Designing a minibinder against a Prochlorococcus helix-turn-helix domain protein

The target is a helix-turn-helix domain protein from unclassified Prochlorococcus.

Target sequence: MTPTNFLNTQQAAELLRVSGSWLRQRKAKKIFKPGTHYVYSTGNIYGTLLWHVIALQEWQRDQTCQLEAKPEINASRIETYCSGKD

Starting binder sequence: SEEENIDVADQIHDVLDTPAMREYAPGLRRRLMEIVKNGPSVRKLRRFLREVRRMHRRAAAARAAAANQ

Here is the predicted structure of the unmutated complex.
Amino acid sequence: MTPTNFLNTQQAAELLRVSGSWLRQRKAKKIFKPGTHYVYSTGNIYGTLLWHVIALQEWQRDQTCQLEAKPEINASRIETYCSGKD
Amino acid sequence: SEEENIDVADQIHDVLDTPAMREYAPGLRRRLMEIVKNGPSVRKLRRFLREVRRMHRRAAAARAAAANQ
Repeated sequence: MTPTNFLNTQQAAELLRVSGSWLRQRKAKKIFKPGTHYVYSTGNIYGTLLWHVIALQEWQRDQTCQLEAKPEINASRIETYCSGKD
Repeated sequence: SEEENIDVADQIHDVLDTPAMREYAPGLRRRLMEIVKNGPSVRKLRRFLREVRRMHRRAAAARAAAANQ
């Protein structure tokens, strides 16, 4: 039996330390992509969602990296990061 | 709207996936699919979500009471 890469909303939320609402909102806003971050277990859009936890963890990692790289997030960091060019 | 209907259905499944609802979930999922087949609306789906949430509260309370024995 393959270890579960796909968990239902409650299980995924617990593992990722977020809420089920957090997951559903990002699906509804098209932030999470079907096939990549979640699937419909029976192929029915009204059916049970299964979440690809590894893909979601990768998404969280990417978002964290993007936040640290944004010029406006840290004025001190932005100054240091950009002053080598200016 | 269709996206609103899907979101309510997602919330229903979230409740049905809890341990307290394990024995009730197959029948309630069938009931949900019947609502969808017969023309889903936000009103019908939210009404069903309220019913499922009430059942969950009762089932979770009973499960918690049993665990204290």

The structures and binding effects described here, however plausible, are predictions and not measurements.

1. What happens to affinity when H13Q is introduced into the binder? Predicted affinity holds steady. H13, in the binder's first helix, hydrogen bonds to the target's Y46 backbone and to T48, and rests against G47 and T48. Glutamine keeps all these contacts, so its amide seems an adequate substitute for the ring. The starting design remains the parent sequence, the best so far and the basis for the next change.

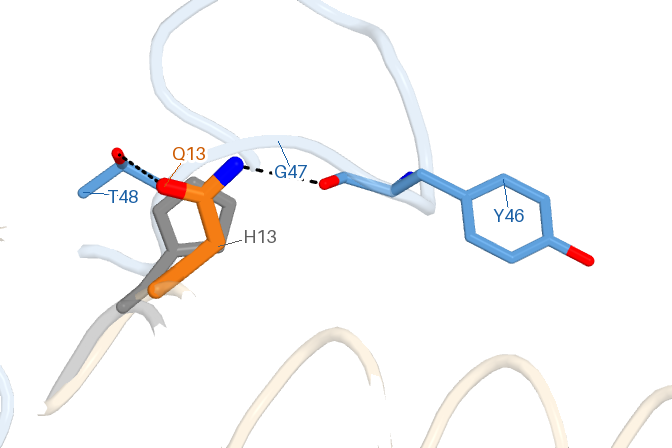
H13Q beside target residues Y46, G47 and T48, with the old side chain gray, the new one orange and the target's residues blue. In every panel, a dashed line is a polar contact in that particular model; a bond that most other predictions lack is treated as absent in the text.

2. How does the D14P variant fare against the parent sequence? It is predicted to fare worse. D14, in the first helix, lies against the target's T9 and forms a salt bridge with R24. The variant has no reliable docked position. Proline removes the charge and tends to disrupt helices, and either effect could be responsible.

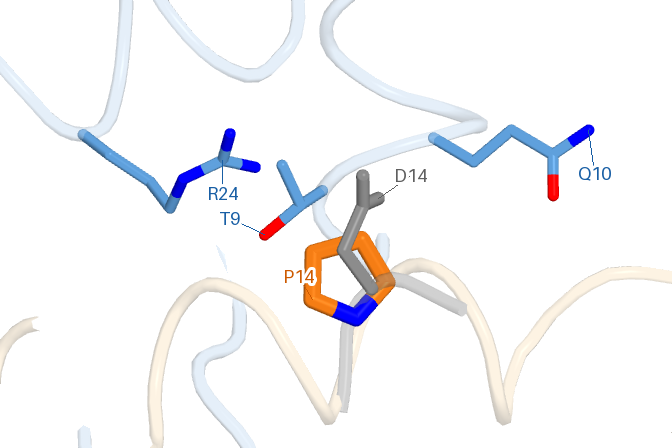
D14P, laid onto the earlier design's pose, with target residues T9, Q10 and R24.

3. What is P40F likely to do to binding? It is expected to diminish it. P40 sits in a binder loop and only grazes the target's Y46, and with phenylalanine there the complex becomes uncertain. So light a contact explains little, though proline's rigidity may help shape the loop.

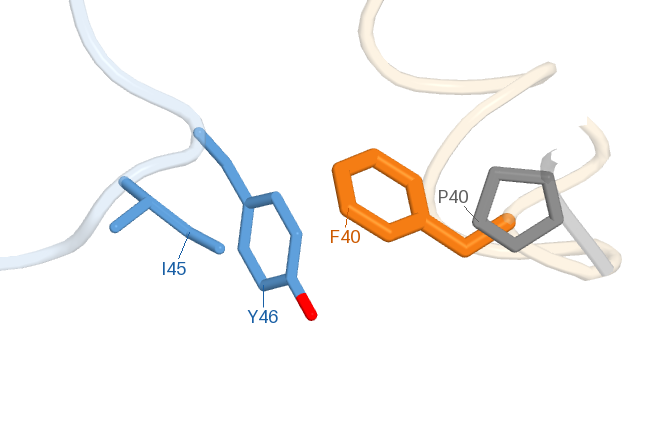
P40F near target residues I45 and Y46.

4. Is it true that V36N would leave binding unaffected? No, binding is predicted to drop. V36, in the binder's second helix, lies against the ring of the target's Y46, and the variant cannot be placed with confidence. A polar amide is probably a poorer partner for that ring than valine's compact, nonpolar side chain.

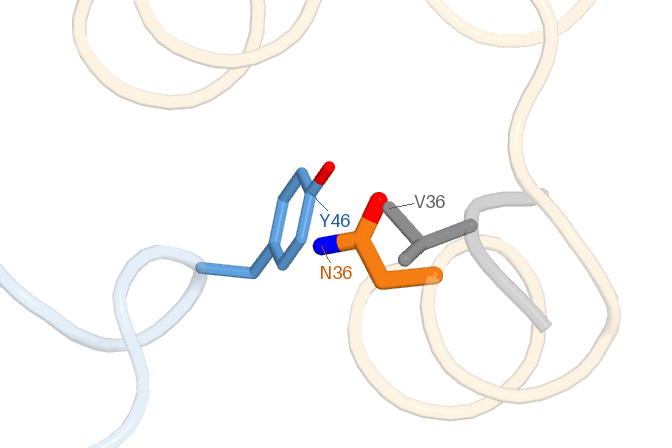
V36N beside the target's Y46.

5. Would D10E hurt how this binder sticks to the target? No, the prediction shows no real effect. D10, in the first helix, touches the target's R24 and L49 and forms a salt bridge with K27. The longer glutamate keeps the charge and these contacts, although the salt bridge from binder E3 to target K30 is lost. With no net gain, the parent sequence keeps D10.

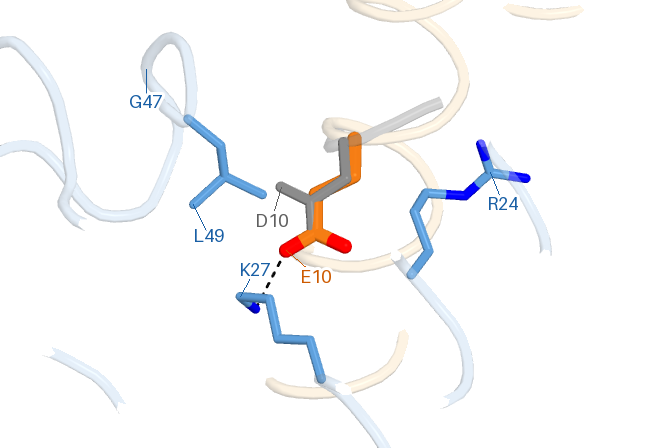
D10E among target residues R24, K27, G47 and L49.

6. Can the N5W variant out-bind the parent sequence? No, it is predicted to fall short. N5, early in the first helix, rests on the target's Y46. Tryptophan could in principle stack with a tyrosine, but no convincing pose emerges, perhaps because its double ring is too bulky here.

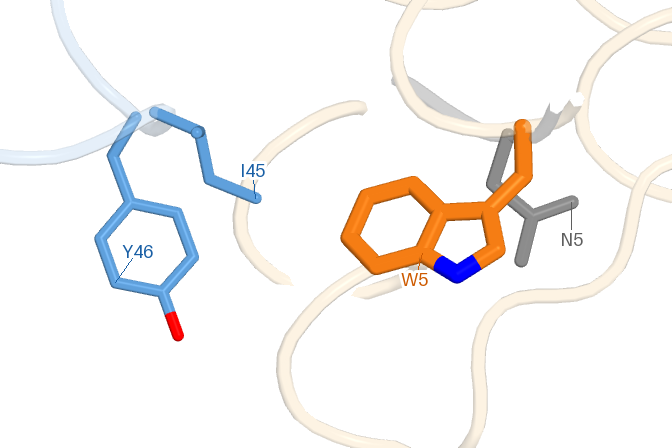
N5W near target residues I45 and Y46.

7. What happens to affinity when D10V is introduced? Predicted affinity falls sharply, and the binder's placement becomes unreliable. Valine cannot reproduce the salt bridge from binder D10 to target K27. Since glutamate is tolerated at this position, the negative charge appears to matter more than the exact length.

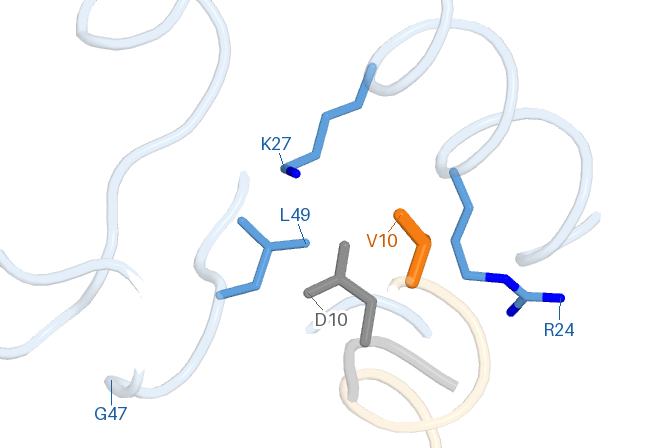
D10V with target residues R24, K27, G47 and L49.

8. How does the I6D variant compare with the parent sequence? It fares far worse in the prediction. I6, in the first helix, nestles against I45 and Y46 in a target loop, and the variant finds no dependable binding position. Pressing a charged group against these largely nonpolar side chains would probably cost it water with little in return.

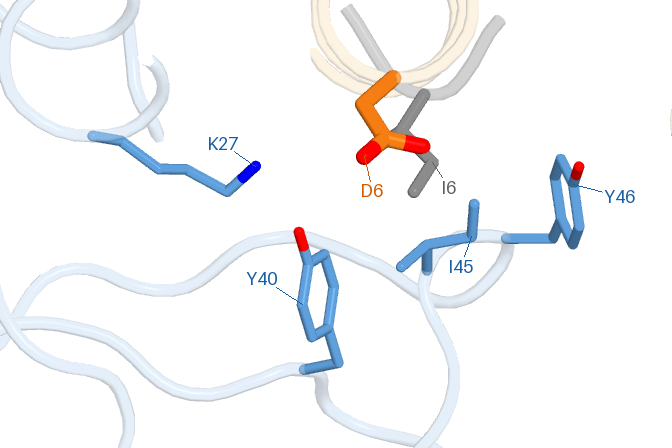
I6D with target residues K27, Y40, I45 and Y46.

9. What is R29M likely to do to binding? It is predicted to weaken it. R29, in the second helix, only brushes the target's T48, yet replacing it with uncharged methionine leaves the docking uncertain. That faint contact does not explain the loss.

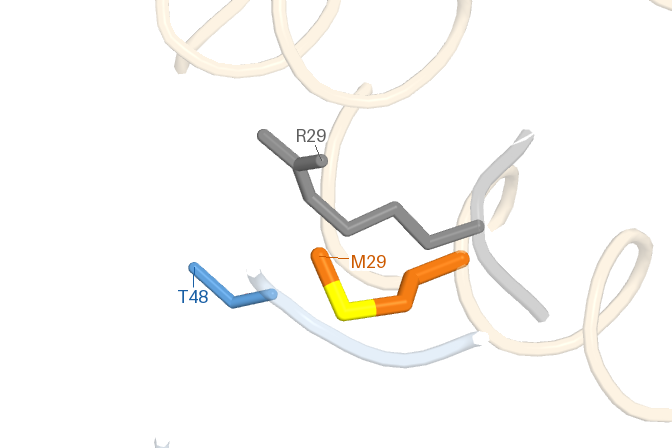
R29M near the target's T48.

10. Is it true that V36I would leave binding unaffected? No, computed binding drops. Isoleucine keeps the nonpolar character of binder V36 and adds just one carbon, but the valine's contact with target Y46 gives way to an unresolved pose. Together with V36N, this suggests that both size and polarity matter here.

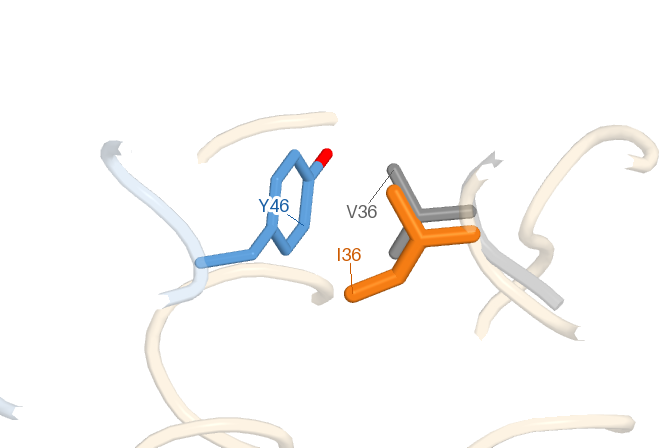
V36I beside the target's Y46.

11. Would H13D hurt how the binder sticks? No, it is predicted to help. Aspartate gives up histidine's hydrogen bonds to the target's Y46 backbone and T48, and its contact with G47. It still lies against T48 and now hydrogen bonds to the backbone of L49, in a target strand. Elsewhere, binder D10 gains a hydrogen bond to target Y40, while binder I6 loses touch with Y46. A short carboxylate is a good acceptor for a backbone NH, and this new arrangement may explain why aspartate improves on histidine when glutamine only matches it. H13D joins the parent sequence.

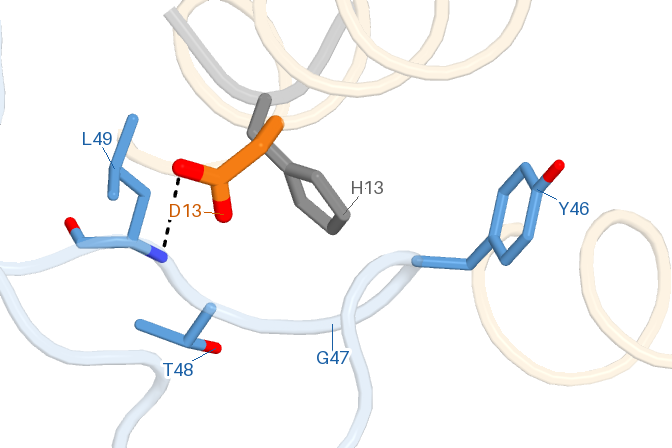
H13D with target residues Y46, G47, T48 and L49.

12. Can the I6V variant out-bind this new parent sequence? Yes, it is predicted to. Valine keeps isoleucine's contact with the target's I45 while being one carbon smaller. Binder E2 now also meets I45, and binder P40 settles against Y46. The trimmed side chain, still nonpolar unlike aspartate, may let the binder sit closer to this target loop. I6V is carried forward alongside H13D.

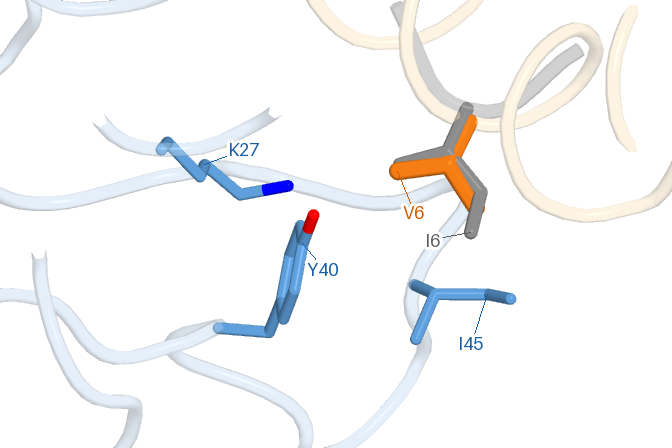
I6V with target residues K27, Y40 and I45.

13. What happens to affinity when A9I is introduced? It is predicted to fall steeply. A9, in the first helix, touches the target's Y46 with just a methyl group. The isoleucine variant yields no trustworthy complex, which suggests that a larger, branched side chain has no room there.

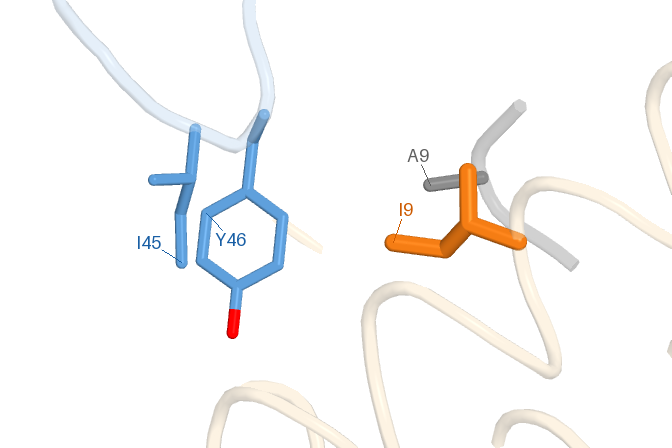
A9I near target residues I45 and Y46.

14. How does the E3Q variant fare against the parent sequence? It is predicted to fare much worse. E3, near the start of the first helix, forms a salt bridge with K30 in a target loop. Glutamine has almost the same shape but no charge, and the pose becomes doubtful. The charge probably matters, though the bridge alone may not explain so large a drop, since D10E loses it from an earlier parent sequence at no net cost.

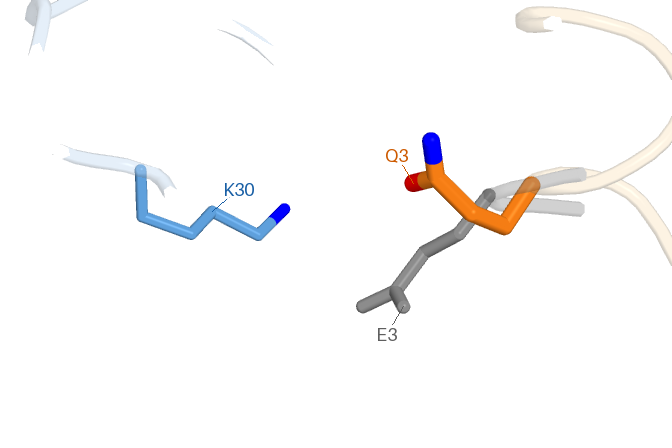
E3Q near the target's K30.

15. What is D14H likely to do to binding? It is expected to diminish it greatly. Binder D14 touches the target's T9 and pairs with R24, whereas the histidine variant has no well-defined placement. Both histidine and proline remove the negative charge, which points to the salt bridge as a likely reason to keep aspartate.

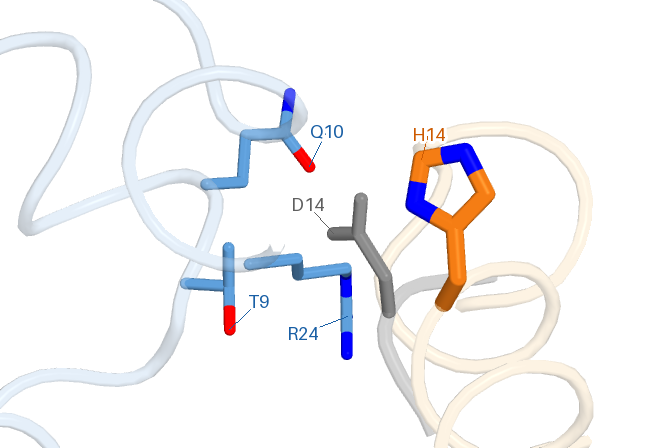
D14H with target residues T9, Q10 and R24.

16. Is it true that V6L would leave binding unaffected? No, predicted binding drops a long way. Binder V6 fits against the target's I45, but with leucine no credible pose is found. Leucine is also nonpolar, so shape is the likely issue: valine and isoleucine branch next to the backbone, while leucine carries its bulk farther out.

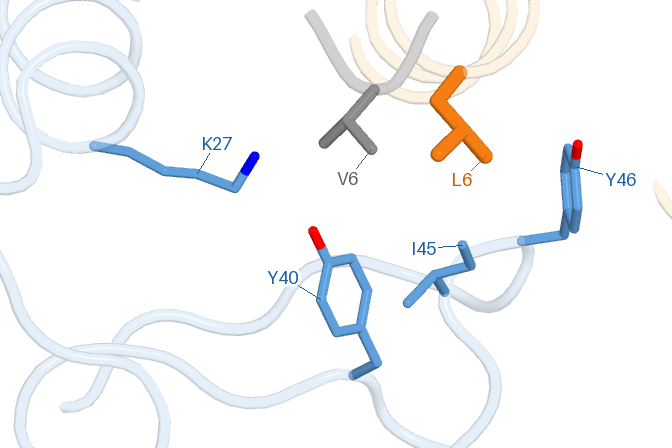
V6L with target residues K27, Y40, I45 and Y46.

17. Would Q11E hurt how the binder sticks? No, it should help, according to the prediction. Q11, in the first helix, lies against the target's R24, and glutamate does the same. No new salt bridge appears, so the contacts do not explain the gain, though extra negative charge near the arginine is a plausible cause. Q11E is added to the parent sequence.

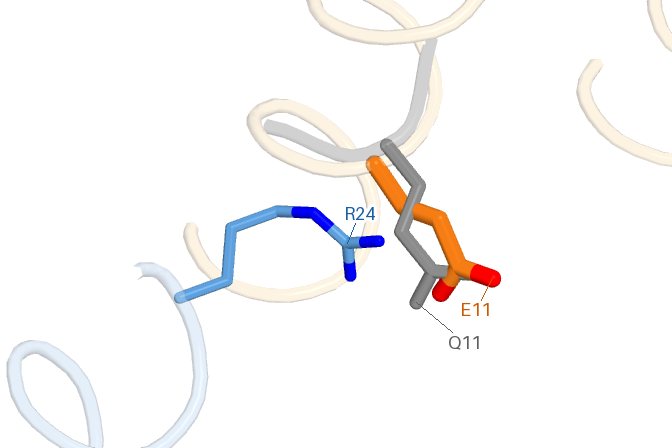
Q11E beside the target's R24.

18. Can the A9L variant out-bind the parent sequence? No, it is predicted to fall far short. Leucine keeps alanine's contact with the target's Y46 and also reaches I45. However, binder E2 loses its contact with I45, and binder N5 loses both its packing and a hydrogen bond with Y46. The added bulk seems to push the start of the helix away from the target loop, which agrees with the crowding inferred for A9I.

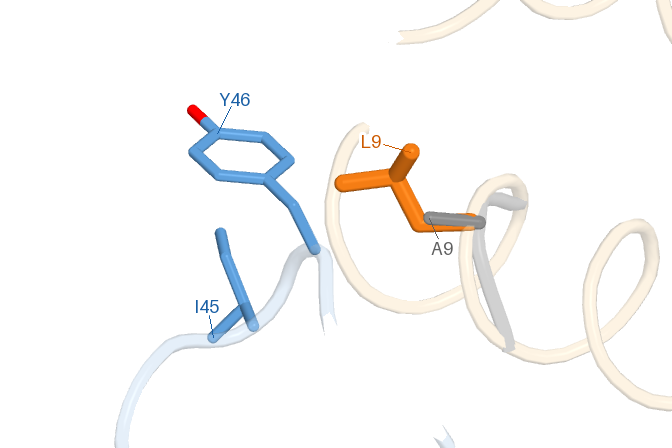
A9L with target residues I45 and Y46.

The best design overall carries I6V/Q11E/H13D. It is predicted to bind far better than the starting design, and its interface is modelled with confidence.

Final binder sequence: SEEENVDVADEIDDVLDTPAMREYAPGLRRRLMEIVKNGPSVRKLRRFLREVRRMHRRAAAARAAAANQ

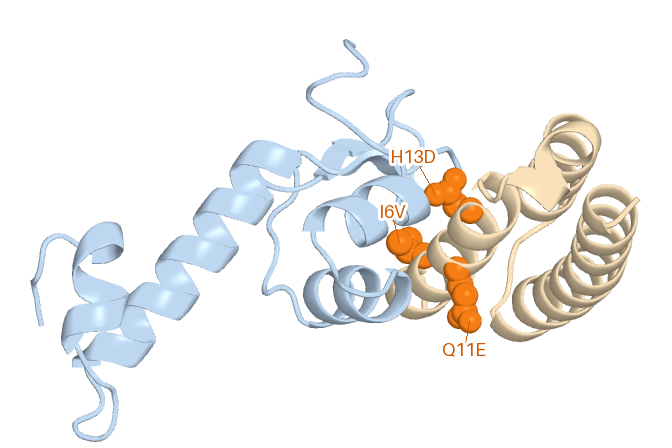
The whole final complex, with the target pale blue, the binder pale orange and the side chains that differ from the start as orange spheres.

The predictions favor a binder that fits closely around the target's I45 and Y46. Binder E2 and V6 meet I45, while N5, A9, M33, V36 and P40 surround Y46, with N5 also supplying a hydrogen bond. Small nonpolar side chains do best at three of these positions: valine at 6 and 36, and alanine at 9.

They also favor acidic side chains facing the target's basic residues. Binder E3 pairs with K30, D10 with K27 and D14 with R24, and E11 also lies against R24. Position 10 accepts either acid in the starting design. At position 13, the preferred residue is an aspartate that hydrogen bonds to the target's L49 backbone, accompanied by a hydrogen bond from binder D10 to target Y40. Binder D17 and T18 touch the target's N8 and Q10, but their importance is untested.

The predictions argue against removing the negative charge at binder positions 3, 10 or 14, adding bulk at 5, 9 or 36, and placing aspartate or leucine at 6 or asparagine at 36. They also favor keeping R29 and P40, whose replacements fare worse even though both residues make only faint contact with the target in the starting design.